# Recognizing a Methionine-Rich Helical Groove: A Case Study in Helix Packing

The target is a pentatricopeptide repeat superfamily protein from the fabid plants, possibly a single domain of it. Its site poses a mixed chemical problem. Flexible, apolar methionine side chains lie along helices, while charged and polar residues sit close by. A binder must cover the greasy surface without leaving the charged groups unanswered. The binder here was a 74-residue minibinder whose first two helices supplied most of the contacts. The structures and binding effects described below are computed estimates, and none has been tested by experiment.

Target sequence: MGSLDSAVSMLGEMEKKGMKLDAITYNTILNGLYAHSRFLDAEKLWGRMVEKNVVPGVRSYNAKLRGLASEKRTEEGVELFEELKNKRIKPDVLSFNALIKGFVDEGKLEKAKKWYHEMGKSNCAPQKWTFQTLVPFVCEKGDLDFASELGEEIFKRRLLVDAALLQIVVDGLVKASRIEEANKLVKLGKSNCYRRYNLKLPTEE

Starting binder sequence: MTKKEKELPLLIESYKIQYKISQIVYNANLKKAGGNKENPAVYEVPEDIKDLKKKGKKDIKEKIKEVKEEKKES

Co-folded model of the target and the binder:
Amino acid sequence: MGSLDSAVSMLGEMEKKGMKLDAITYNTILNGLYAHSRFLDAEKLWGRMVEKNVVPGVRSYNAKLRGLASEKRTEEGVELFEELKNKRIKPDVLSFNALIKGFVDEGKLEKAKKWYHEMGKSNCAPQKWTFQTLVPFVCEKGDLDFASELGEEIFKRRLLVDAALLQIVVDGLVKASRIEEANKLVKLGKSNCYRRYNLKLPTEE
Amino acid sequence: MTKKEKELPLLIESYKIQYKISQIVYNANLKKAGGNKENPAVYEVPEDIKDLKKKGKKDIKEKIKEVKEEKKES
Repeated sequence: MGSLDSAVSMLGEMEKKGMKLDAITYNTILNGLYAHSRFLDAEKLWGRMVEKNVVPGVRSYNAKLRGLASEKRTEEGVELFEELKNKRIKPDVLSFNALIKGFVDEGKLEKAKKWYHEMGKSNCAPQKWTFQTLVPFVCEKGDLDFASELGEEIFKRRLLVDAALLQIVVDGLVKASRIEEANKLVKLGKSNCYRRYNLKLPTEE
Repeated sequence: MTKKEKELPLLIESYKIQYKISQIVYNANLKKAGGNKENPAVYEVPEDIKDLKKKGKKDIKEKIKEVKEEKKES
């Protein structure tokens, strides 16, 4: 039997027993509280963290960023991201992923694209999750220039995404009569690490 | 019992509680994301959850060494 309330109670018990807690435990519970829209409880726990001289870090902020994104309050997440930078805490790939996911879920292509590129400018490498979030959305929105860019970046970074993801990009390019670009991706998919993907041009109808 | 011998059971108990907390949050977030343990959805597991087990093993191992050294010196 476990609930987020029991997790908070267990933390309190540890504190009463004089057990030393670090950011890992606070951040873990913050992830739960923010993900479940318990923002007041999370802010209270954040305050306890500070009172106990456990300094909130990028992972603490990421918990809140993901919570805001899940509530479709991603612009508030942008404000929080700026607060993180003003405190000279370096955003990481998960900070950017939270904003990208939020804008994708809100259907905001140009914002999602902007933050993907901001990740690059900050020398944060996009991960498998980044592309799995972006690619279907970008293809659905018809931005095939960006879809092609994402597809090539997956190969450049040798990321082992779901096979269907790469096929979505190829199929989208073929439907738009961009056969040369589709062929380029198919060729890249013949490398050893992608051979089992069996990436191919779709049959025309 | 020496000071470090008294500290070891408390450290172990601390990590047992922290592991339970971690499991509760992981399961709740996984369920909210639409997954379960056998078929996890694409759920981005926070590094804090991943880090806890490794940290616990390391800290307990180091405390055991400290207890052994304390006994040799007495």

Each trial was compared with the reference, meaning the best design up to that point; the starting design was the first reference.

## 1. Isoleucine 17 to tryptophan, lysine 55 to asparagine

In the binder's first helix, Ile17 packed on target Met14 and Met19. In its second helix, Lys55 formed a salt bridge with target Asp22 and packed on target Ile24. The predicted effect of the paired substitution on affinity was detrimental, and the reference was kept. Trp17 spread across target Met10, Glu13, Met14, Lys17 and Met19, but Asn55 held no steady contact. Loss of the charge pairing with Asp22 probably contributed, though the two substitutions cannot be separated.

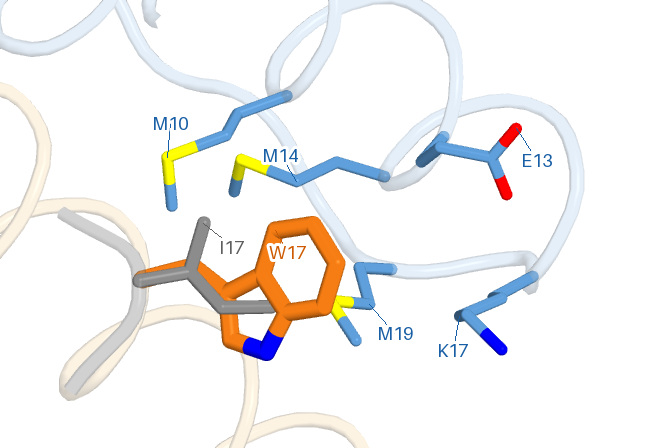
Isoleucine 17 to tryptophan, with target Met10, Glu13, Met14, Lys17 and Met19; the old side chain is gray, the new one orange and the target's residues blue. Each close-up shows one of several predicted models, with close polar atoms joined by dashes; the text follows the consensus of the predictions, so the two can differ.

## 2. Isoleucine 21 to glycine

Binder Ile21, one helical turn further along, packed on target Ala7, Met10 and Ile29. With glycine in its place, binding was predicted to be much poorer, and the reference stood. The model no longer placed the binder reliably, so no new contacts can be read. Glycine has no side chain to fill an apolar pocket, which likely explains the size of the loss.

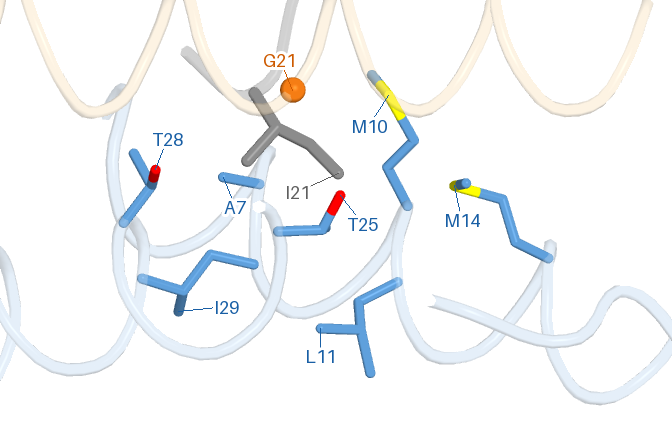
Isoleucine 21 to glycine, with target Ala7, Met10, Leu11, Met14, Thr25, Thr28 and Ile29.

## 3. Lysine 32 to histidine, glutamate 47 to asparagine

Binder Lys32, near the end of the first helix, packed on target Ala35 and His36. Binder Glu47, in the second helix, packed on target Arg59 and Leu94. The double variant's modelled affinity was similar to that of the reference, which did not change. His32 still packed on His36 and its side chain hydrogen-bonded to the backbone of Ala35, whereas Asn47 made no lasting contact. The new polar contact may have offset what was lost at position 47.

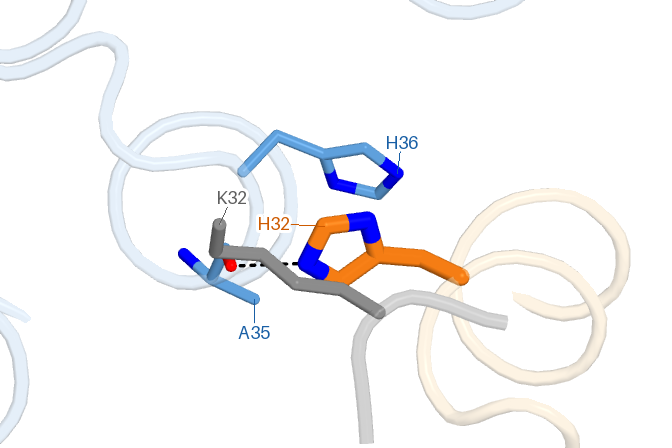
Lysine 32 to histidine, with target Ala35 and His36.

## 4. Serine 14 to valine, isoleucine 24 to alanine

Both positions lie in the binder's first helix. Ser14 packed on target Met19, and Ile24 on target Ser3 and Met10. This variant was scored as detrimental to predicted binding and was not adopted. Val14 kept its contact with Met19. Ala24 packed on target Ala7 and made a backbone hydrogen bond to Ser3, but no longer reached Met10. The smaller apolar surface of alanine is a plausible cause, although the pairing leaves the share of each substitution open.

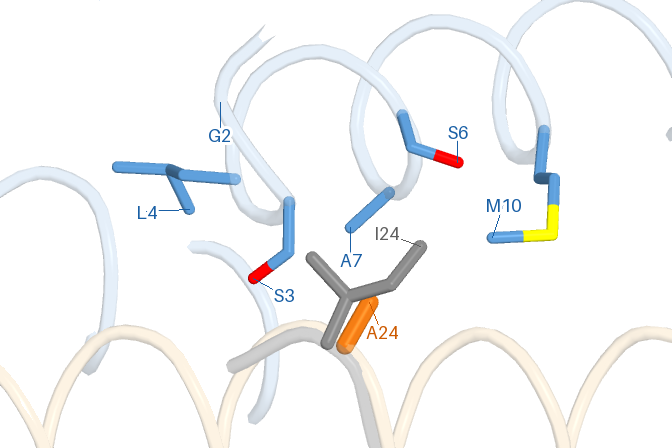
Isoleucine 24 to alanine, with target Gly2, Ser3, Leu4, Ser6, Ala7 and Met10.

## 5. Isoleucine 17 to leucine, lysine 20 to isoleucine

Binder Ile17 packed on target Met14 and Met19, and the neighboring Lys20 packed on target Met10. The model expected this variant to bind more tightly than the reference. Leu17 and Ile20 were both carried forward. Leu17 now touched Met10 as well as Met14 and Met19, and Ile20 kept its place on Met10. Apolar side chains probably suit this methionine cluster better than a charged one, but the gain belongs to the pair. It came even though binder Glu44 lost its contacts with target Leu94, Asn97 and Trp129.

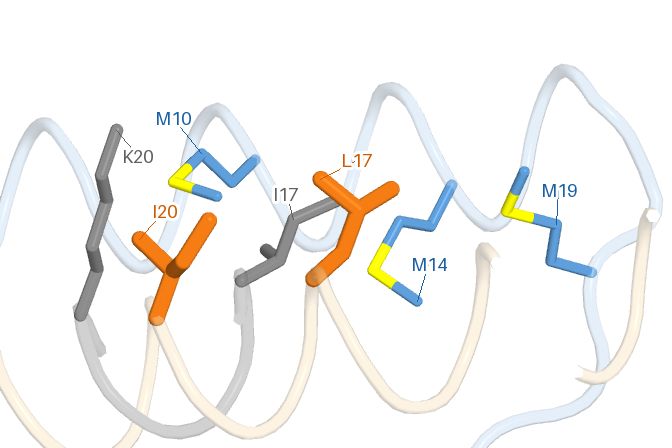
Isoleucine 17 to leucine and lysine 20 to isoleucine, with target Met10, Met14 and Met19.

## 6. Tyrosine 15 to histidine, glutamate 47 to methionine

In the new reference, both side chains sat at the margin of the interface: binder Tyr15 grazed target Asp22, and Glu47 grazed target Arg59. With both replaced, binding was predicted to be poorer, and the reference was retained. His15 had no steady contact, and Met47 was as peripheral as the glutamate had been. Elsewhere, binder Val45 lost target Thr28 and Leu52 lost target Asp22. These small shifts do not clearly explain the result.

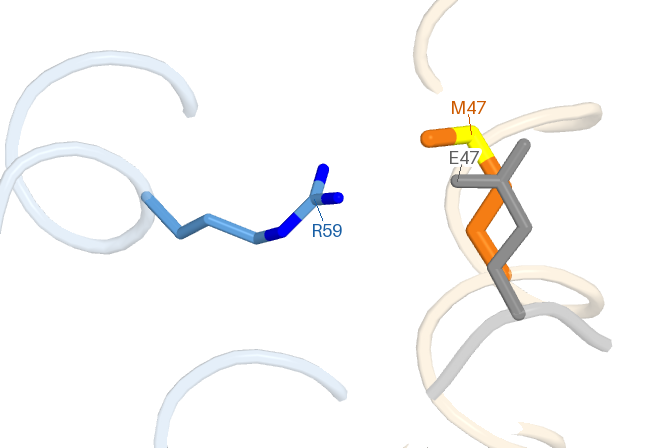
Glutamate 47 to methionine, with target Arg59.

## 7. Alanine 41 to threonine, leucine 52 to isoleucine

In the second helix, the backbone of binder Ala41 hydrogen-bonded to target Asn31, while Leu52 packed on target Asp22 and Ile24. No effect on affinity was expected from the two substitutions, and the reference stayed in place. Thr41 kept the backbone hydrogen bond and added packing on target Ala35. Ile52 held Ile24 but not Asp22. Leucine and isoleucine are alike in size and polarity, which fits the small effect.

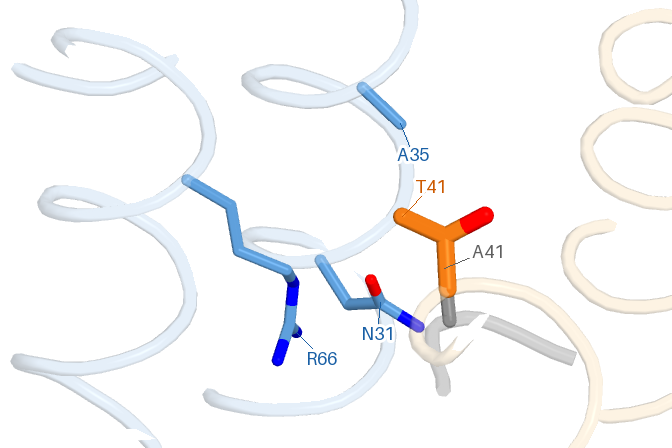
Alanine 41 to threonine, with target Asn31, Ala35 and Arg66.

## 8. Aspartate 48 to asparagine

Binder Asp48 formed a salt bridge with target Arg59 and packed on both Arg59 and Ile24. The asparagine variant was predicted to bind about as tightly as the reference, which was left unchanged. Asn48 still packed on Ile24 and hydrogen-bonded to target Thr28 and Arg59. These hydrogen bonds probably compensated for the lost charge.

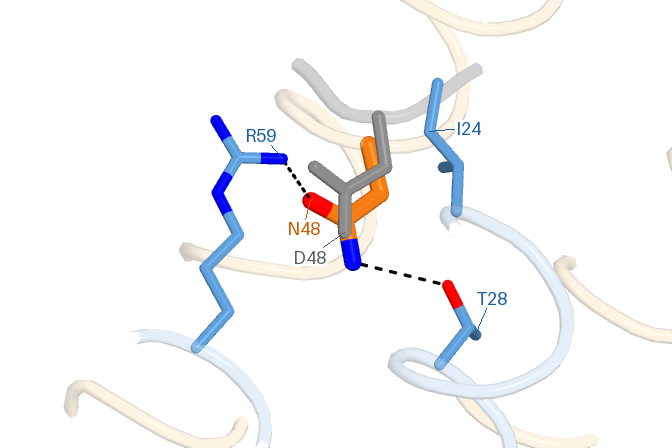
Aspartate 48 to asparagine, with target Ile24, Thr28 and Arg59.

## 9. Alanine 28 to glycine, valine 45 to lysine

Binder Ala28 packed on target Leu4 and gave a backbone hydrogen bond to target His36. Binder Val45, in the second helix, packed on target Thr28. Computed affinity fell far below that of the reference, so neither substitution was kept. Gly28 merely brushed His36, and Lys45 found no steady partner. Putting a charged side chain where a compact apolar one had packed may have been costly, but the glycine could share the blame.

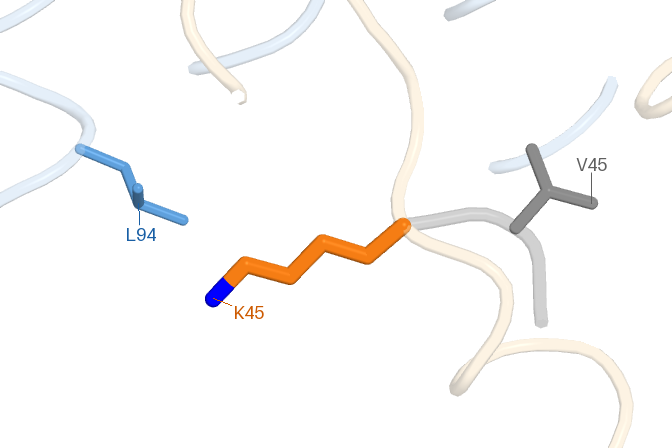
Valine 45 to lysine, near target Leu94, with the old binder laid onto the new pose.

## 10. Alanine 28 to glycine, lysine 55 to leucine

Binder Ala28 again started from its contacts with target Leu4 and His36, and Lys55 from its salt bridge with target Asp22. The consequence for complex formation was a predicted loss, and the reference remained. Gly28 kept the backbone hydrogen bond to His36 but not the packing on Leu4. Leu55 had no lasting contact. Leucine cannot pair with the charge of Asp22, a likely factor, though again not an isolated one.

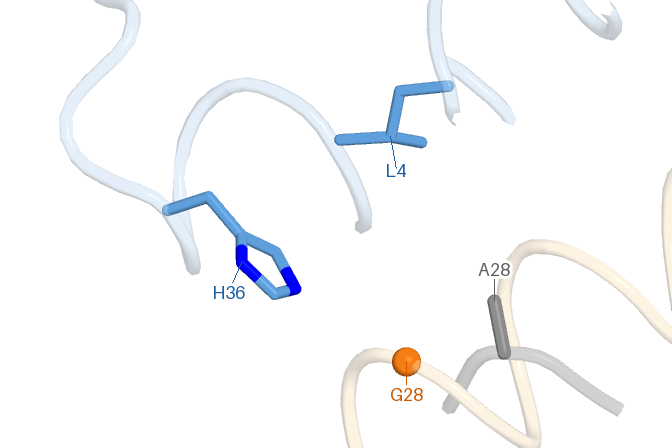
Alanine 28 to glycine, with target Leu4 and His36.

## 11. Proline 46 to phenylalanine

Binder Pro46, early in the second helix, had no steady contact with the target in the reference. The phenylalanine variant was scored as beneficial to predicted binding, and Phe46 was carried forward. Phe46 did not touch the target steadily either. Other binder residues shifted: Ile24 gained target Ala7 and Val25 gained target Ile29, while Glu44 lost its salt bridge with target Arg59. The gain belongs to this single substitution, but the contacts do not reveal its cause.

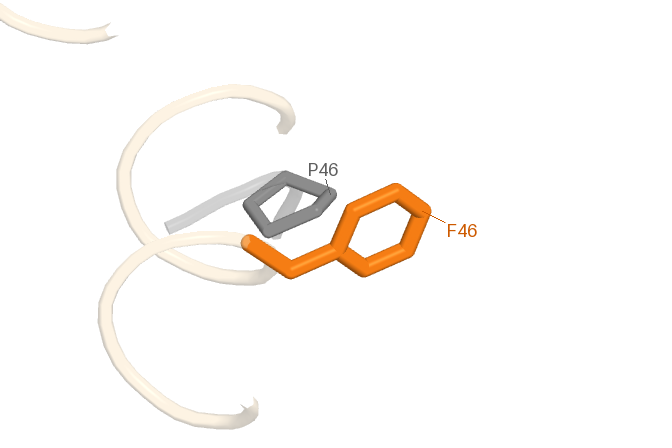
Proline 46 to phenylalanine, with no target residue close enough to be drawn.

## 12. Lysine 32 to alanine, aspartate 59 to glutamate

Binder Lys32 packed on target Ala35 and His36, and Asp59 only skimmed target Lys20. The double variant was judged likely to be on par with the reference, which was kept. Ala32 still packed on His36. Glu59 formed a salt bridge with Lys20 but also came near target Asp22, which carries the same charge. That attraction and repulsion may have largely cancelled.

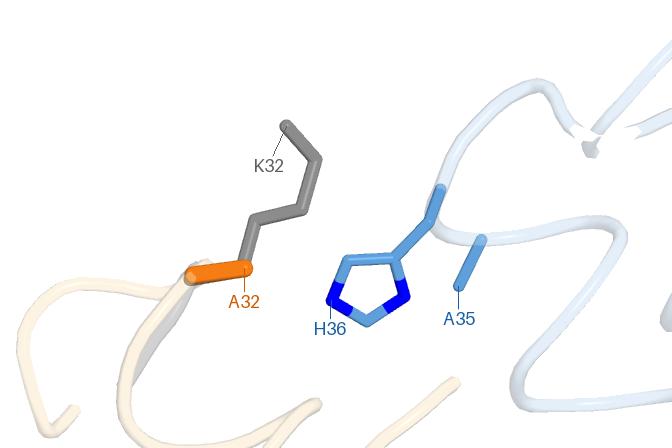
Lysine 32 to alanine, with target Ala35 and His36.

## 13. Serine 22 to asparagine

Binder Ser22, in the first helix, just met target Thr28. Replacing it was predicted to be inconsequential, and the reference stood. Asn22 packed on Thr28, while binder Val25 and Ala28 gained target Leu4. Against this, Ile24 lost target Ala7 and Tyr43 lost target Trp129. The mixture of gains and losses is consistent with little net change.

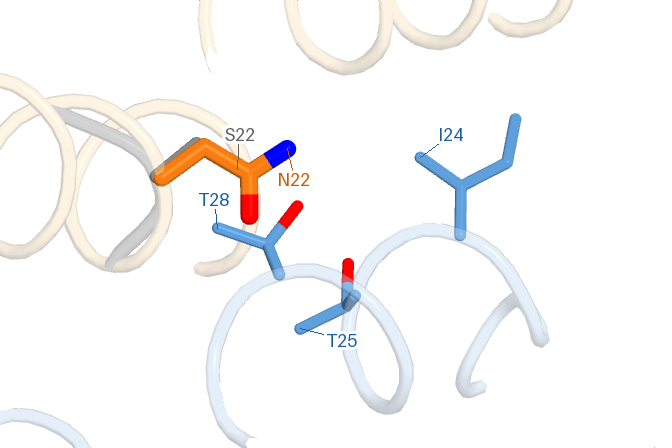
Serine 22 to asparagine, with target Ile24, Thr25 and Thr28.

## 14. Glutamate 47 to glutamine, aspartate 48 to asparagine

Binder Glu47 remained at the edge of target Arg59. Asp48 packed on target Ile24, hydrogen-bonded to Asn27 and Thr28, and formed a salt bridge with Arg59. Modelled binding was comparable with both acids neutralized, and the reference was not replaced. Gln47 stayed peripheral. Asn48 kept Ile24 and its hydrogen bonds to Thr28 and Arg59, but not the one to Asn27. Polar contact seems to have served nearly as well as charge here.

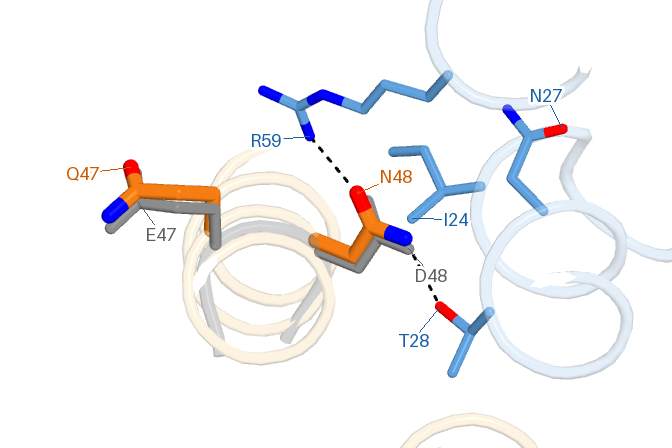
Aspartate 48 to asparagine and glutamate 47 to glutamine, with target Ile24, Asn27, Thr28 and Arg59.

## 15. Serine 14 to glutamate, aspartate 48 to leucine

The side chain of binder Ser14 hydrogen-bonded to the backbone of target Lys20, and Asp48 had the same polar contacts as before. The pair was expected to leave affinity much as it was, and the reference held. Glu14 kept the hydrogen bond and packed on target Met19 and Lys20. Leu48 gave up all polar contacts but packed on Ile24, Asn27, Thr28 and Arg59. Its apolar packing may have repaid the loss.

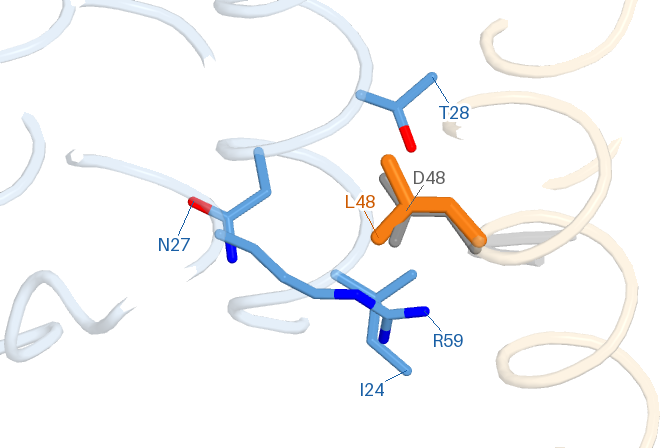
Aspartate 48 to leucine, with target Ile24, Asn27, Thr28 and Arg59.

## 16. Asparagine 29 to tyrosine

Binder Asn29, in the first helix, hydrogen-bonded to target Asn31 and His36. The tyrosine variant was predicted to bind more loosely than the reference and was set aside. Tyr29 packed on Asn31 and Ala35 but formed neither hydrogen bond. The backbone hydrogen bonds from binder Ala28 to His36 and from Glu38 to target Trp129 also disappeared. The bulkier aromatic ring probably did not repay these polar losses.

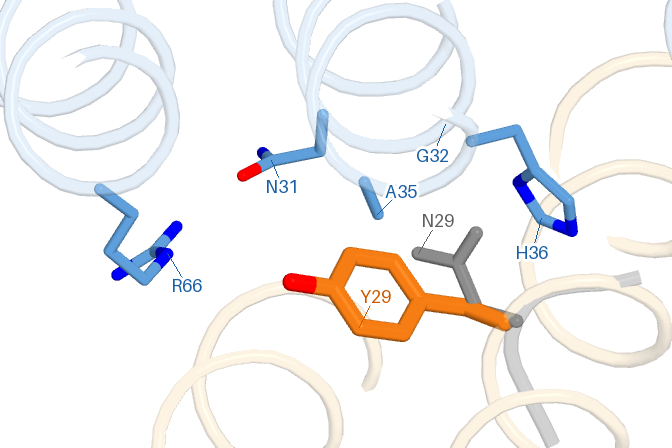
Asparagine 29 to tyrosine, with target Asn31, Gly32, Ala35, His36 and Arg66.

## The best design and what the site wants

The best design overall was the reference left by these trials. It carried Leu17, Ile20 and Phe46, and was predicted to bind far better than the starting design.

Final binder sequence: MTKKEKELPLLIESYKLQYIISQIVYNANLKKAGGNKENPAVYEVFEDIKDLKKKGKKDIKEKIKEVKEEKKES

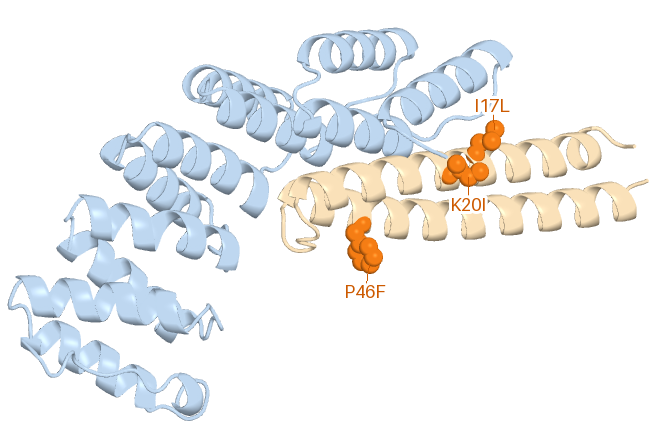
The whole final complex, with the target in pale blue, the binder in pale orange and the side chains that differ from the start as orange spheres.

The predictions favor an apolar stripe along the binder's first helix. Position 21 gave the clearest lesson: isoleucine packs among target Met10, Thr25 and Ile29, and glycine there should be avoided. Leucine 17 and isoleucine 20 suit the methionine cluster, though they were credited only as a pair. At position 24, a larger apolar side chain looks preferable to alanine, with the caution that alanine was tried only alongside another change.

Around this stripe, polar groups need matching partners. Asparagine 29 should keep its hydrogen bonds to target Asn31 and His36 rather than give way to tyrosine. Lysine 55 answers the charge of target Asp22; both variants lacking it were predicted to be worse, each with a second substitution present. Position 48 is more forgiving, since aspartate, asparagine and leucine all gave similar predictions. Position 32 also tolerated histidine and alanine in paired variants.

On the second helix, valine 45 is a safer choice than lysine, and on the first, alanine 28 is safer than glycine, although neither penalty was isolated. Phenylalanine 46 is favored for reasons the contacts do not show, a reminder that a useful position need not touch the target.